The target is a polymerase beta nucleotidyltransferase domain-containing protein from a Candidatus Hydrothermota bacterium.

Target sequence, possibly a single domain: MTNDEIIKEIVERLKKVPEVKKIIVFGSRARGDYSEESDIDLLVIGDFEGKIVWRRYHLLLNLIDLHEKIDIDIFPLREDELIELVDSGSSFWKEVIHSGSVVYGT

Starting nanobody, numbered sequentially along its chain: QVQLQESGGGLVQAGGSLRLSCAASGTTSSIALSGWYRQAPGKEREFVATIFDDGYTSYADSVKGRFTISRDNAKNTVYLQMNSLKPEDTAVYYCAVIFVSDPRKVYWGQGTQVTVSS

Co-folded model of the target and the binder:
Amino acid sequence: MTNDEIIKEIVERLKKVPEVKKIIVFGSRARGDYSEESDIDLLVIGDFEGKIVWRRYHLLLNLIDLHEKIDIDIFPLREDELIELVDSGSSFWKEVIHSGSVVYGT
Amino acid sequence: QVQLQESGGGLVQAGGSLRLSCAASGTTSSIALSGWYRQAPGKEREFVATIFDDGYTSYADSVKGRFTISRDNAKNTVYLQMNSLKPEDTAVYYCAVIFVSDPRKVYWGQGTQVTVSS
Repeated sequence: MTNDEIIKEIVERLKKVPEVKKIIVFGSRARGDYSEESDIDLLVIGDFEGKIVWRRYHLLLNLIDLHEKIDIDIFPLREDELIELVDSGSSFWKEVIHSGSVVYGT
Repeated sequence: QVQLQESGGGLVQAGGSLRLSCAASGTTSSIALSGWYRQAPGKEREFVATIFDDGYTSYADSVKGRFTISRDNAKNTVYLQMNSLKPEDTAVYYCAVIFVSDPRKVYWGQGTQVTVSS
């Protein structure tokens, strides 16, 4: 599957999960310096509750067959959580927002 | 070893109800996250409902208001109460369970058939 095909499939599955509002691809797949074996890094913004680890598994269970071939790293945050991480001075999350590619939502 | 026992499926007329159960055995660990997924013939497996360790629940839009996920921690059992069933709910239903003791491992049930006739 091409990068565009894999990302499109991920979006089609995750948008059916009601908490999901926006999906941002970041890391090598957003920069274009990836291989077919590179991780897929996703910032998923939504109306999540509960511990982040269980939000991640809640989403990842929809992608198990894709995850068998390619590591998919999911960061499921509420918008207020993301704002707080950025406001706290995280250079990582600032970079994700700056250079990430929005693939679903506004 | 950990085993999941799914039960409660069957044939029911539209508008009817079924209660699915997914009982975990072979572990002393509590359930951290559990859910139900379903797969109709010729379709991809789809999300139905999830319950987190703190009791938070999430439902697919197609089942919200009709289905209720719950759990009994003393029995390490997850339930799906399915009310107001429709023919489009016909599918094989799978439970998925993650335990606190090893959250990297997902256990899947073998599936139970639910058939809703009009």

Every structure and outcome here comes from a structure prediction model, and no binding was measured.

## Design 1

Problem. What happens when the starting nanobody receives L33R/Y56R, in CDR1 and CDR2?

Solution. Predicted binding is far weaker, and the model cannot place the binder reliably. Originally, binder Leu33 rests against target Trp54 and His58, while binder Tyr56 hydrogen-bonds to target Glu19 and lies against Glu49. Arginine at 33 would bring a charge onto an aromatic surface, a plausible cost, but the two replacements cannot be judged separately.

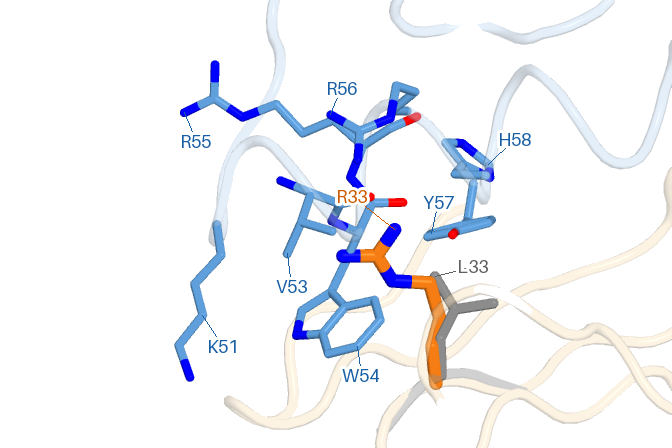
L33R, laid onto the earlier pose near target Trp54, Tyr57 and His58, with the old side chain gray, the new one orange and target residues blue. These views use one predicted model apiece and draw its polar contacts as dashes; a bond that most other predictions lack is treated as absent in the text.

## Design 2

Problem. How does D54Y, in CDR2 of the starting nanobody, fare?

Solution. It is a poorer predicted binder. Binder Asp54 only grazes target Gly50, whereas tyrosine lies against it and hydrogen-bonds to the backbone of Glu49. Elsewhere, binder Tyr56 settles against target Glu19, and binder Leu33 leaves target Trp54 and His58 for Tyr57. The new loop contacts may not repay that rearrangement along the helix.

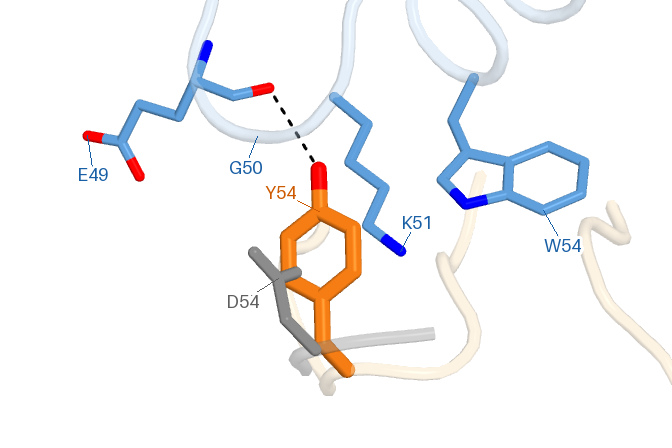
D54Y beside target Glu49, Gly50 and Lys51.

## Design 3

Problem. What does the larger ring of F52W do in CDR2?

Solution. The replacement is predicted to destabilize the complex. Binder Phe52 sits against target Trp54 and His58. Tryptophan keeps both partners and also reaches Gly50 and Arg55, so lost contacts do not explain the result. The bulkier ring may simply fit less comfortably.

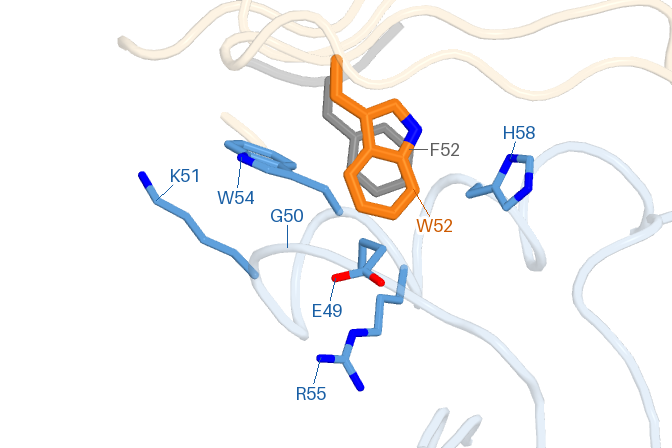
F52W among target Gly50, Trp54, Arg55 and His58.

## Design 4

Problem. What follows from putting an acid at the same position with F52E?

Solution. Predicted binding is much weaker, with no dependable placement of the binder. Glutamate cannot reproduce the flat, nonpolar face that binder Phe52 offers target Trp54 and His58. Burying a carboxylate there would probably also be costly, because it must give up its surrounding water.

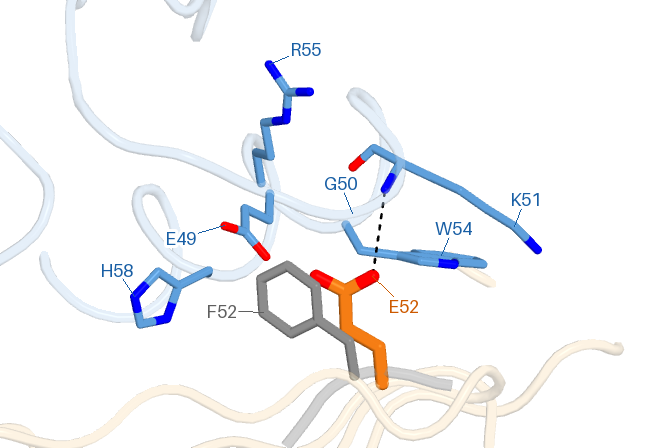
F52E with target Trp54, Arg55 and His58.

## Design 5

Problem. How does F52V/Y56L, which makes two aromatic CDR2 residues aliphatic, compare with the start?

Solution. This is a far poorer predicted binder, and its position on the target is uncertain. Valine is shorter than the binder ring that meets target Trp54 and His58, and leucine cannot make binder Tyr56's hydrogen bond to target Glu19. Either loss could matter, but hydrophobic character alone does not seem to be enough for this pair.

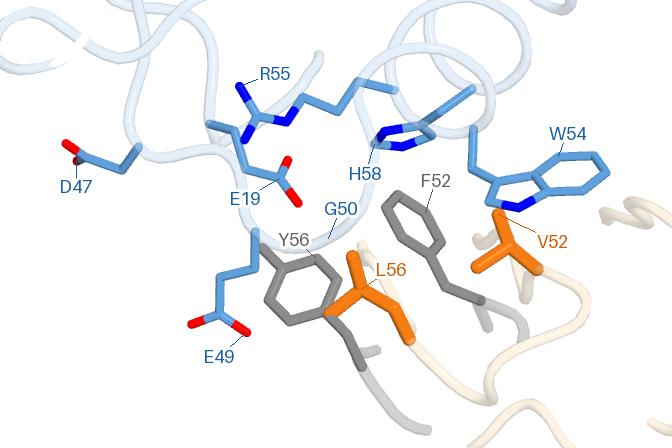
F52V/Y56L near target Glu19, Glu49, Trp54 and His58.

## Design 6

Problem. What is the effect of A32I/Y59V, in CDR1 and CDR2?

Solution. The pair is predicted to destabilize the complex severely, leaving no trustworthy arrangement to inspect. In the starting design, binder Ala32 touches target Trp54, while binder Tyr59 only brushes target Pro18. Isoleucine might crowd the tryptophan, or valine might disturb the binder's own structure, and this design cannot distinguish the two.

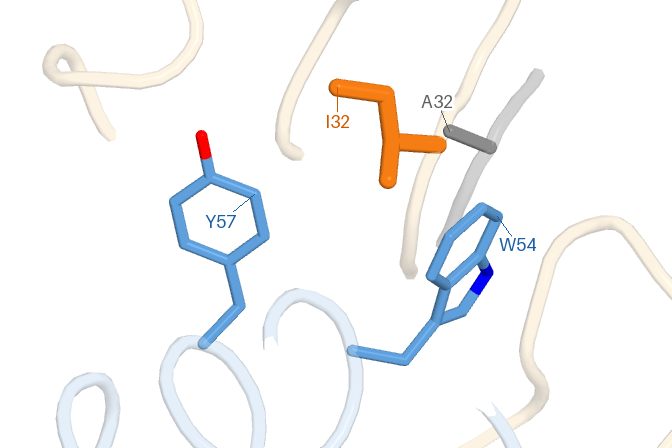
A32I beside target Trp54 and Tyr57.

## Design 7

Problem. How does the small, polar replacement F52T perform in CDR2?

Solution. Predicted binding is weaker. Where binder Phe52 meets both target Trp54 and His58, threonine scarcely reaches Trp54. As in design 2, binder Leu33 shifts from those two target residues to Tyr57, and binder Tyr56 leans against target Glu19. Threonine is probably too small to cover this stretch of helix.

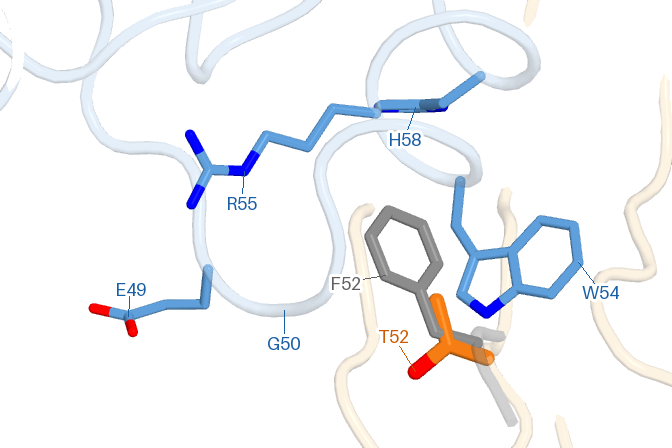
F52T with target Trp54, Arg55 and His58.

## Design 8

Problem. What does S58N, an exchange of polar residues in CDR2, do?

Solution. It makes a much poorer predicted binder, which the model fails to dock convincingly. Binder Ser58 hydrogen-bonds to target Glu19. Asparagine can also donate hydrogen bonds, but its amide is larger and extends farther, so the site probably depends on the short reach of the serine hydroxyl.

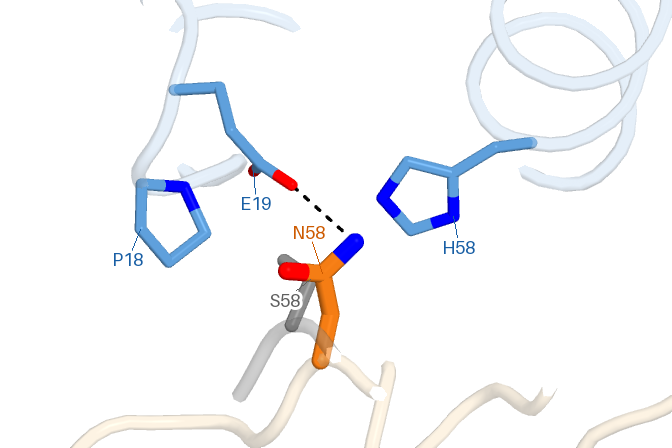
S58N near target Pro18, Glu19 and His58.

## Design 9

Problem. What happens when L33V shortens a CDR1 side chain by one carbon?

Solution. Predicted binding becomes far weaker, and no reliable binding mode emerges. Valine is nonpolar like leucine but branches closer to the backbone, so it may fall short of target Trp54 and His58, which binder Leu33 touches. Together with design 1, this suggests that the position needs both reach and nonpolar character.

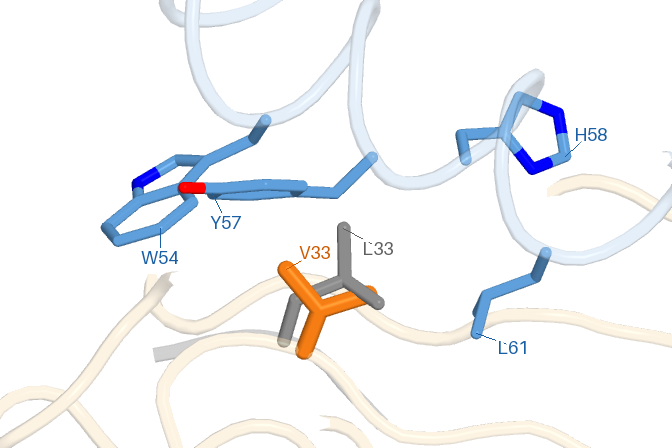
L33V facing target Trp54, Tyr57, His58 and Leu61.

## Design 10

Problem. How does Y56K, in CDR2, compare with the starting nanobody?

Solution. It is predicted to stabilize the complex and becomes the working design. Binder Tyr56's hydrogen bond to target Glu19 disappears, but lysine stays against target Glu49 and forms a salt bridge with it. Binder Asp53 also gains packing against target Trp54, while binder Leu33 trades target His58 for Tyr57.

A flexible positive side chain probably suits these acidic target loops. Design 1 also has a positive residue here, but its accompanying L33R prevents a fair comparison of arginine with lysine.

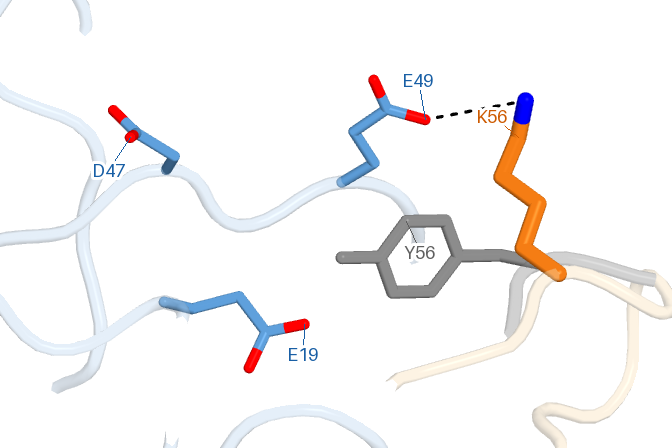
Y56K near target Glu19, Asp47 and Glu49.

## Design 11

Problem. What does F52Y/K56Y do to CDR2 of the working design?

Solution. Predicted binding is far weaker. Binder Tyr52 still meets target Trp54 and His58, and the restored Tyr56 exchanges the salt bridge with target Glu49 for the original hydrogen bond to Glu19. Binder Asp53 loses both its hydrogen bond and its packing with target Trp54. The drop is larger than the gain in design 10, which suggests that the added hydroxyl at 52 has a cost of its own.

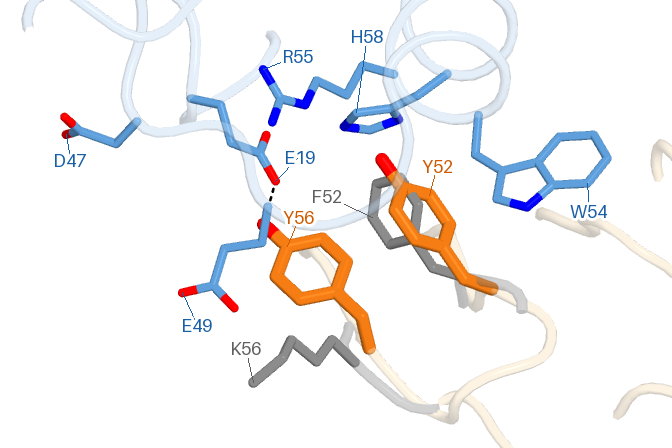
F52Y/K56Y near target Glu19, Glu49, Trp54 and His58.

## Design 12

Problem. What comes of adding Y59H, in CDR2, to the working design?

Solution. The result is a better predicted binder, so the working design now carries Y56K/Y59H. Histidine, like tyrosine, only skims target Pro18. Binder framework residues Glu44 and Glu46 come to touch target Glu9 and Lys16, respectively, while binder Lys56 keeps its salt bridge with target Glu49 but loses the close packing. These contacts do not clearly explain the gain, which may be indirect.

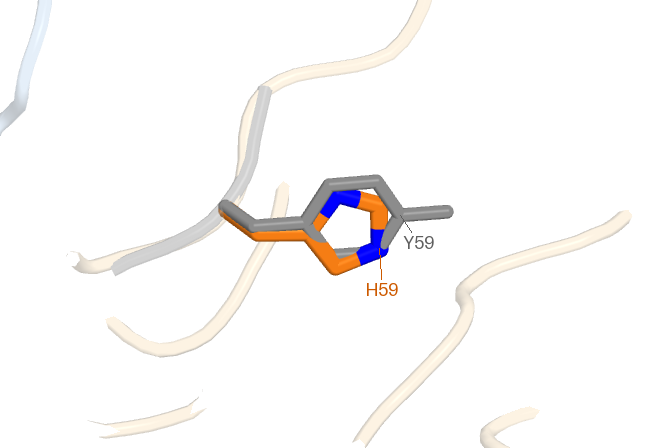
Y59H, with no target residue near enough to be drawn.

## Design 13

Problem. How does the working design respond to I98G/R104Q in CDR3?

Solution. The pair is predicted to destabilize the complex greatly. Binder Ile98 rests against target Tyr57, whereas glycine makes no lasting contact. Binder Arg104 hardly meets Tyr57, and with glutamine the position gains a backbone hydrogen bond to it.

Binder Leu33, Lys56 and Val106 gain packing with target His58, Glu49 and Tyr57, respectively, while the binder's Glu44 and Glu46 contacts vanish. Removing isoleucine may leave a gap and loosen CDR3, although neither replacement is tested alone.

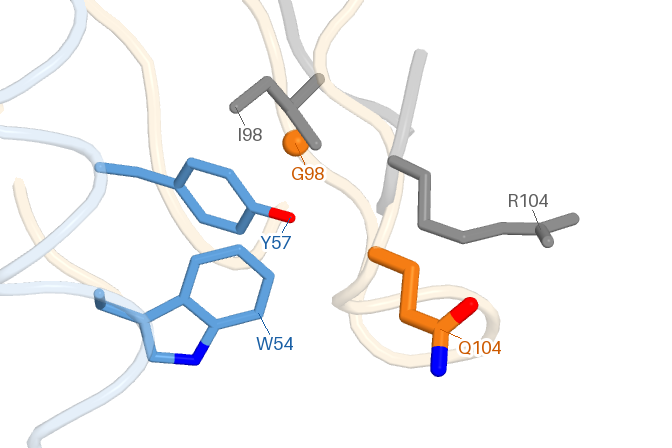
I98G/R104Q beside target Trp54 and Tyr57.

## Design 14

Problem. What does A96S, at the base of CDR3, change?

Solution. Predicted binding is about the same, and the working design keeps alanine. Both small side chains only just reach target Leu61, so the hydroxyl seems to add little. The contacts of binder Glu44 and Glu46 with target Glu9 and Lys16 disappear without a clear penalty, suggesting that they contribute little.

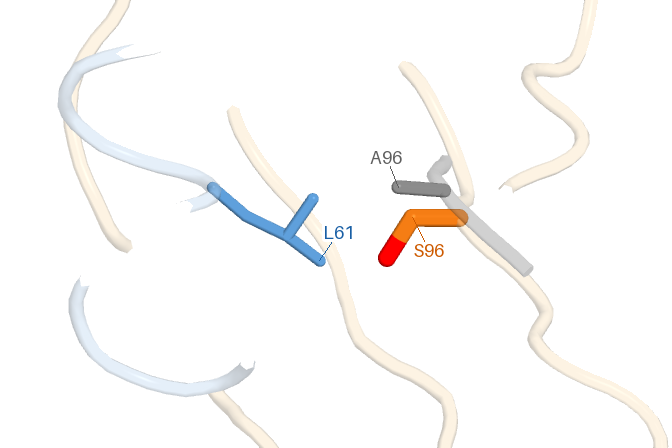
A96S beside target Leu61.

## Design 15

Problem. What is the outcome of A32I/V106I, which enlarges side chains in CDR1 and CDR3?

Solution. This is a far poorer predicted binder, with no credible docked position. Binder Ala32 already touches target Trp54, and binder Val106 touches target Leu61, so extra bulk could crowd either site. A32I also appears in design 6, which makes it the likelier cause, but it is never tested alone.

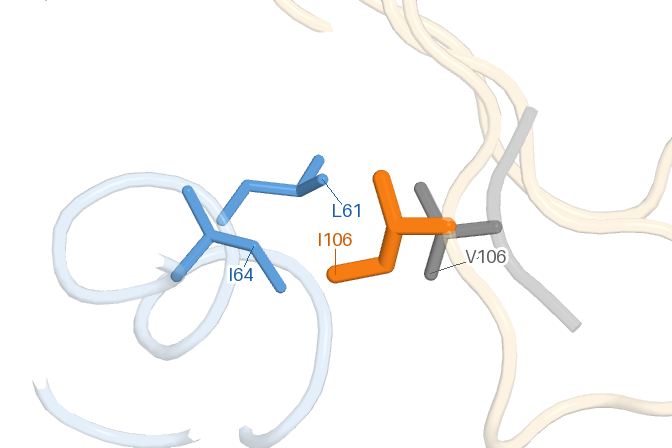
V106I near target Leu61 and Ile64.

## Design 16

Problem. How does removing a negative charge from CDR3 with D102N affect the working design?

Solution. The predicted stability of the complex is essentially unchanged, and the replacement is not kept. Neither aspartate nor asparagine makes a persistent contact with the target, which probably explains the indifference. Binder Ile98 gains a contact with target Trp54, without evident benefit.

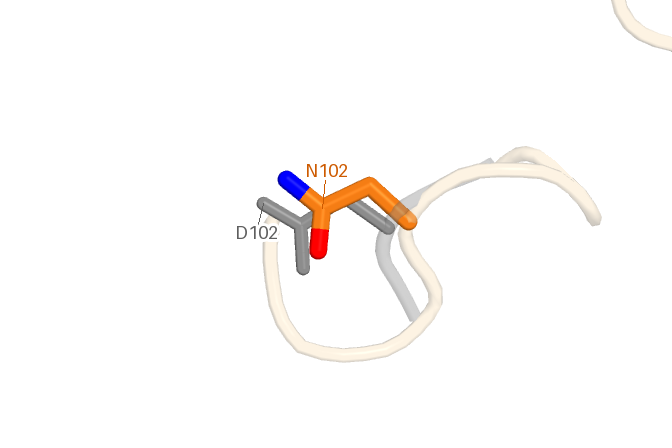
D102N, with no target residue within drawing distance.

## Design 17

Problem. How does F52W fare in CDR2 now that Y56K/Y59H is present?

Solution. Predicted binding is much weaker than for the working design. Tryptophan keeps phenylalanine's contacts with target Trp54 and His58, and binder Lys56 regains packing against target Glu49. However, binder Asp53 loses its hydrogen bond to Trp54, as it does in design 11. A larger ring at 52 may disturb this neighbor, although design 3 suffers without that loss.

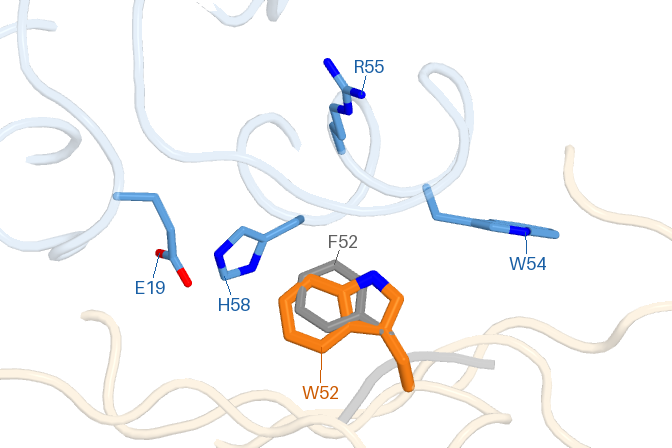
F52W among target Glu19, Trp54, Arg55 and His58.

## Design 18

Problem. What does A32G/A96V do, shrinking a CDR1 residue while enlarging one in CDR3?

Solution. The pair is predicted to stabilize the complex and joins the working design. Binder Gly32 has only a glancing contact with target Trp54, where alanine sits snugly, while binder Val96 reaches target Leu61 more fully than alanine does.

Binder Tyr37 gains a hydrogen bond to target Asn62, binder Asp53 gains a salt bridge with target Lys51, and binder Lys56 lies against target Glu49 again. Binder Glu46 leaves target Lys16, and binder Glu44 moves away from the like-charged target Glu9. More room at 32 and fuller packing at 96 may both help, but their contributions cannot be separated.

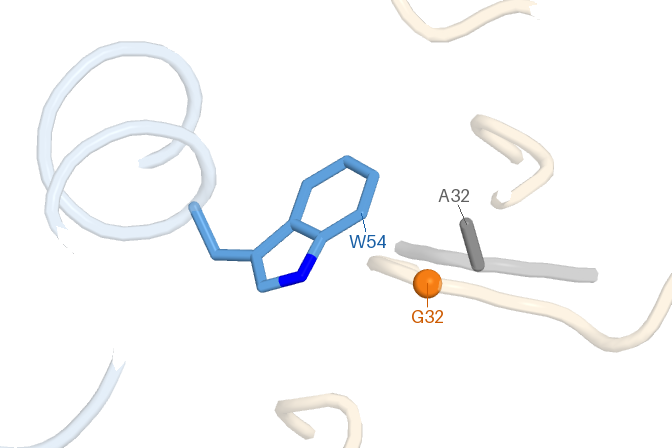
A32G beside target Trp54.

## The final design

The best design overall is design 18, which carries A32G/Y56K/Y59H/A96V. It is a far better predicted binder than the starting nanobody, and its interface is modelled with confidence.

Final sequence: QVQLQESGGGLVQAGGSLRLSCAASGTTSSIGLSGWYRQAPGKEREFVATIFDDGKTSHADSVKGRFTISRDNAKNTVYLQMNSLKPEDTAVYYCVVIFVSDPRKVYWGQGTQVTVSS

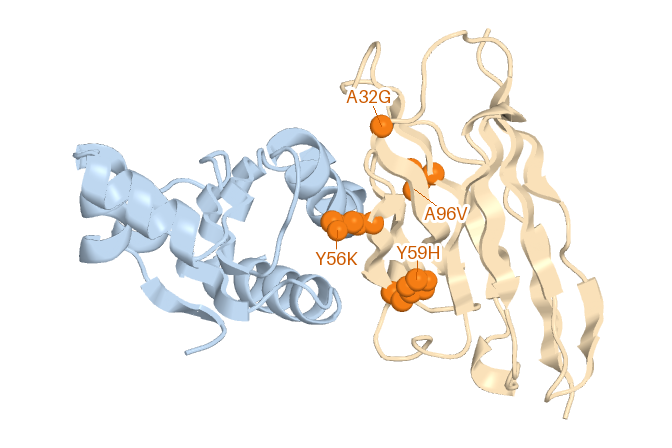
The whole final complex, with the target pale blue, the binder pale orange and side chains that differ from the start as orange spheres.

The predictions favor close, mostly nonpolar coverage of the target helix bearing Trp54, Tyr57, His58 and Leu61. Binder Phe52 meets Trp54 and His58, binder Leu33, Ile98 and Pro103 gather around Trp54 and Tyr57, and binder Tyr37, Val96 and Val106 cover Leu61. Phenylalanine is preferred to every alternative tried at 52, and leucine to valine at 33. Glycine at 32 and valine at 96 are favored as a pair.

Around this core, the predictions favor well-placed polar partners: binder Lys56 for target Glu49, binder Ser58 for target Glu19, and binder Asp53 for target Lys51 and Trp54. Binder Thr50 and Tyr37 hydrogen-bond to target His58 and Asn62, respectively. Histidine is preferred at binder position 59, for reasons the contacts leave unclear.

The predictions argue against resizing or charging binder position 52, shortening Leu33, enlarging Ser58 and placing tyrosine at 54. Bulk at 32 and removal of the Ile98 side chain also look risky, although that evidence comes only from paired replacements.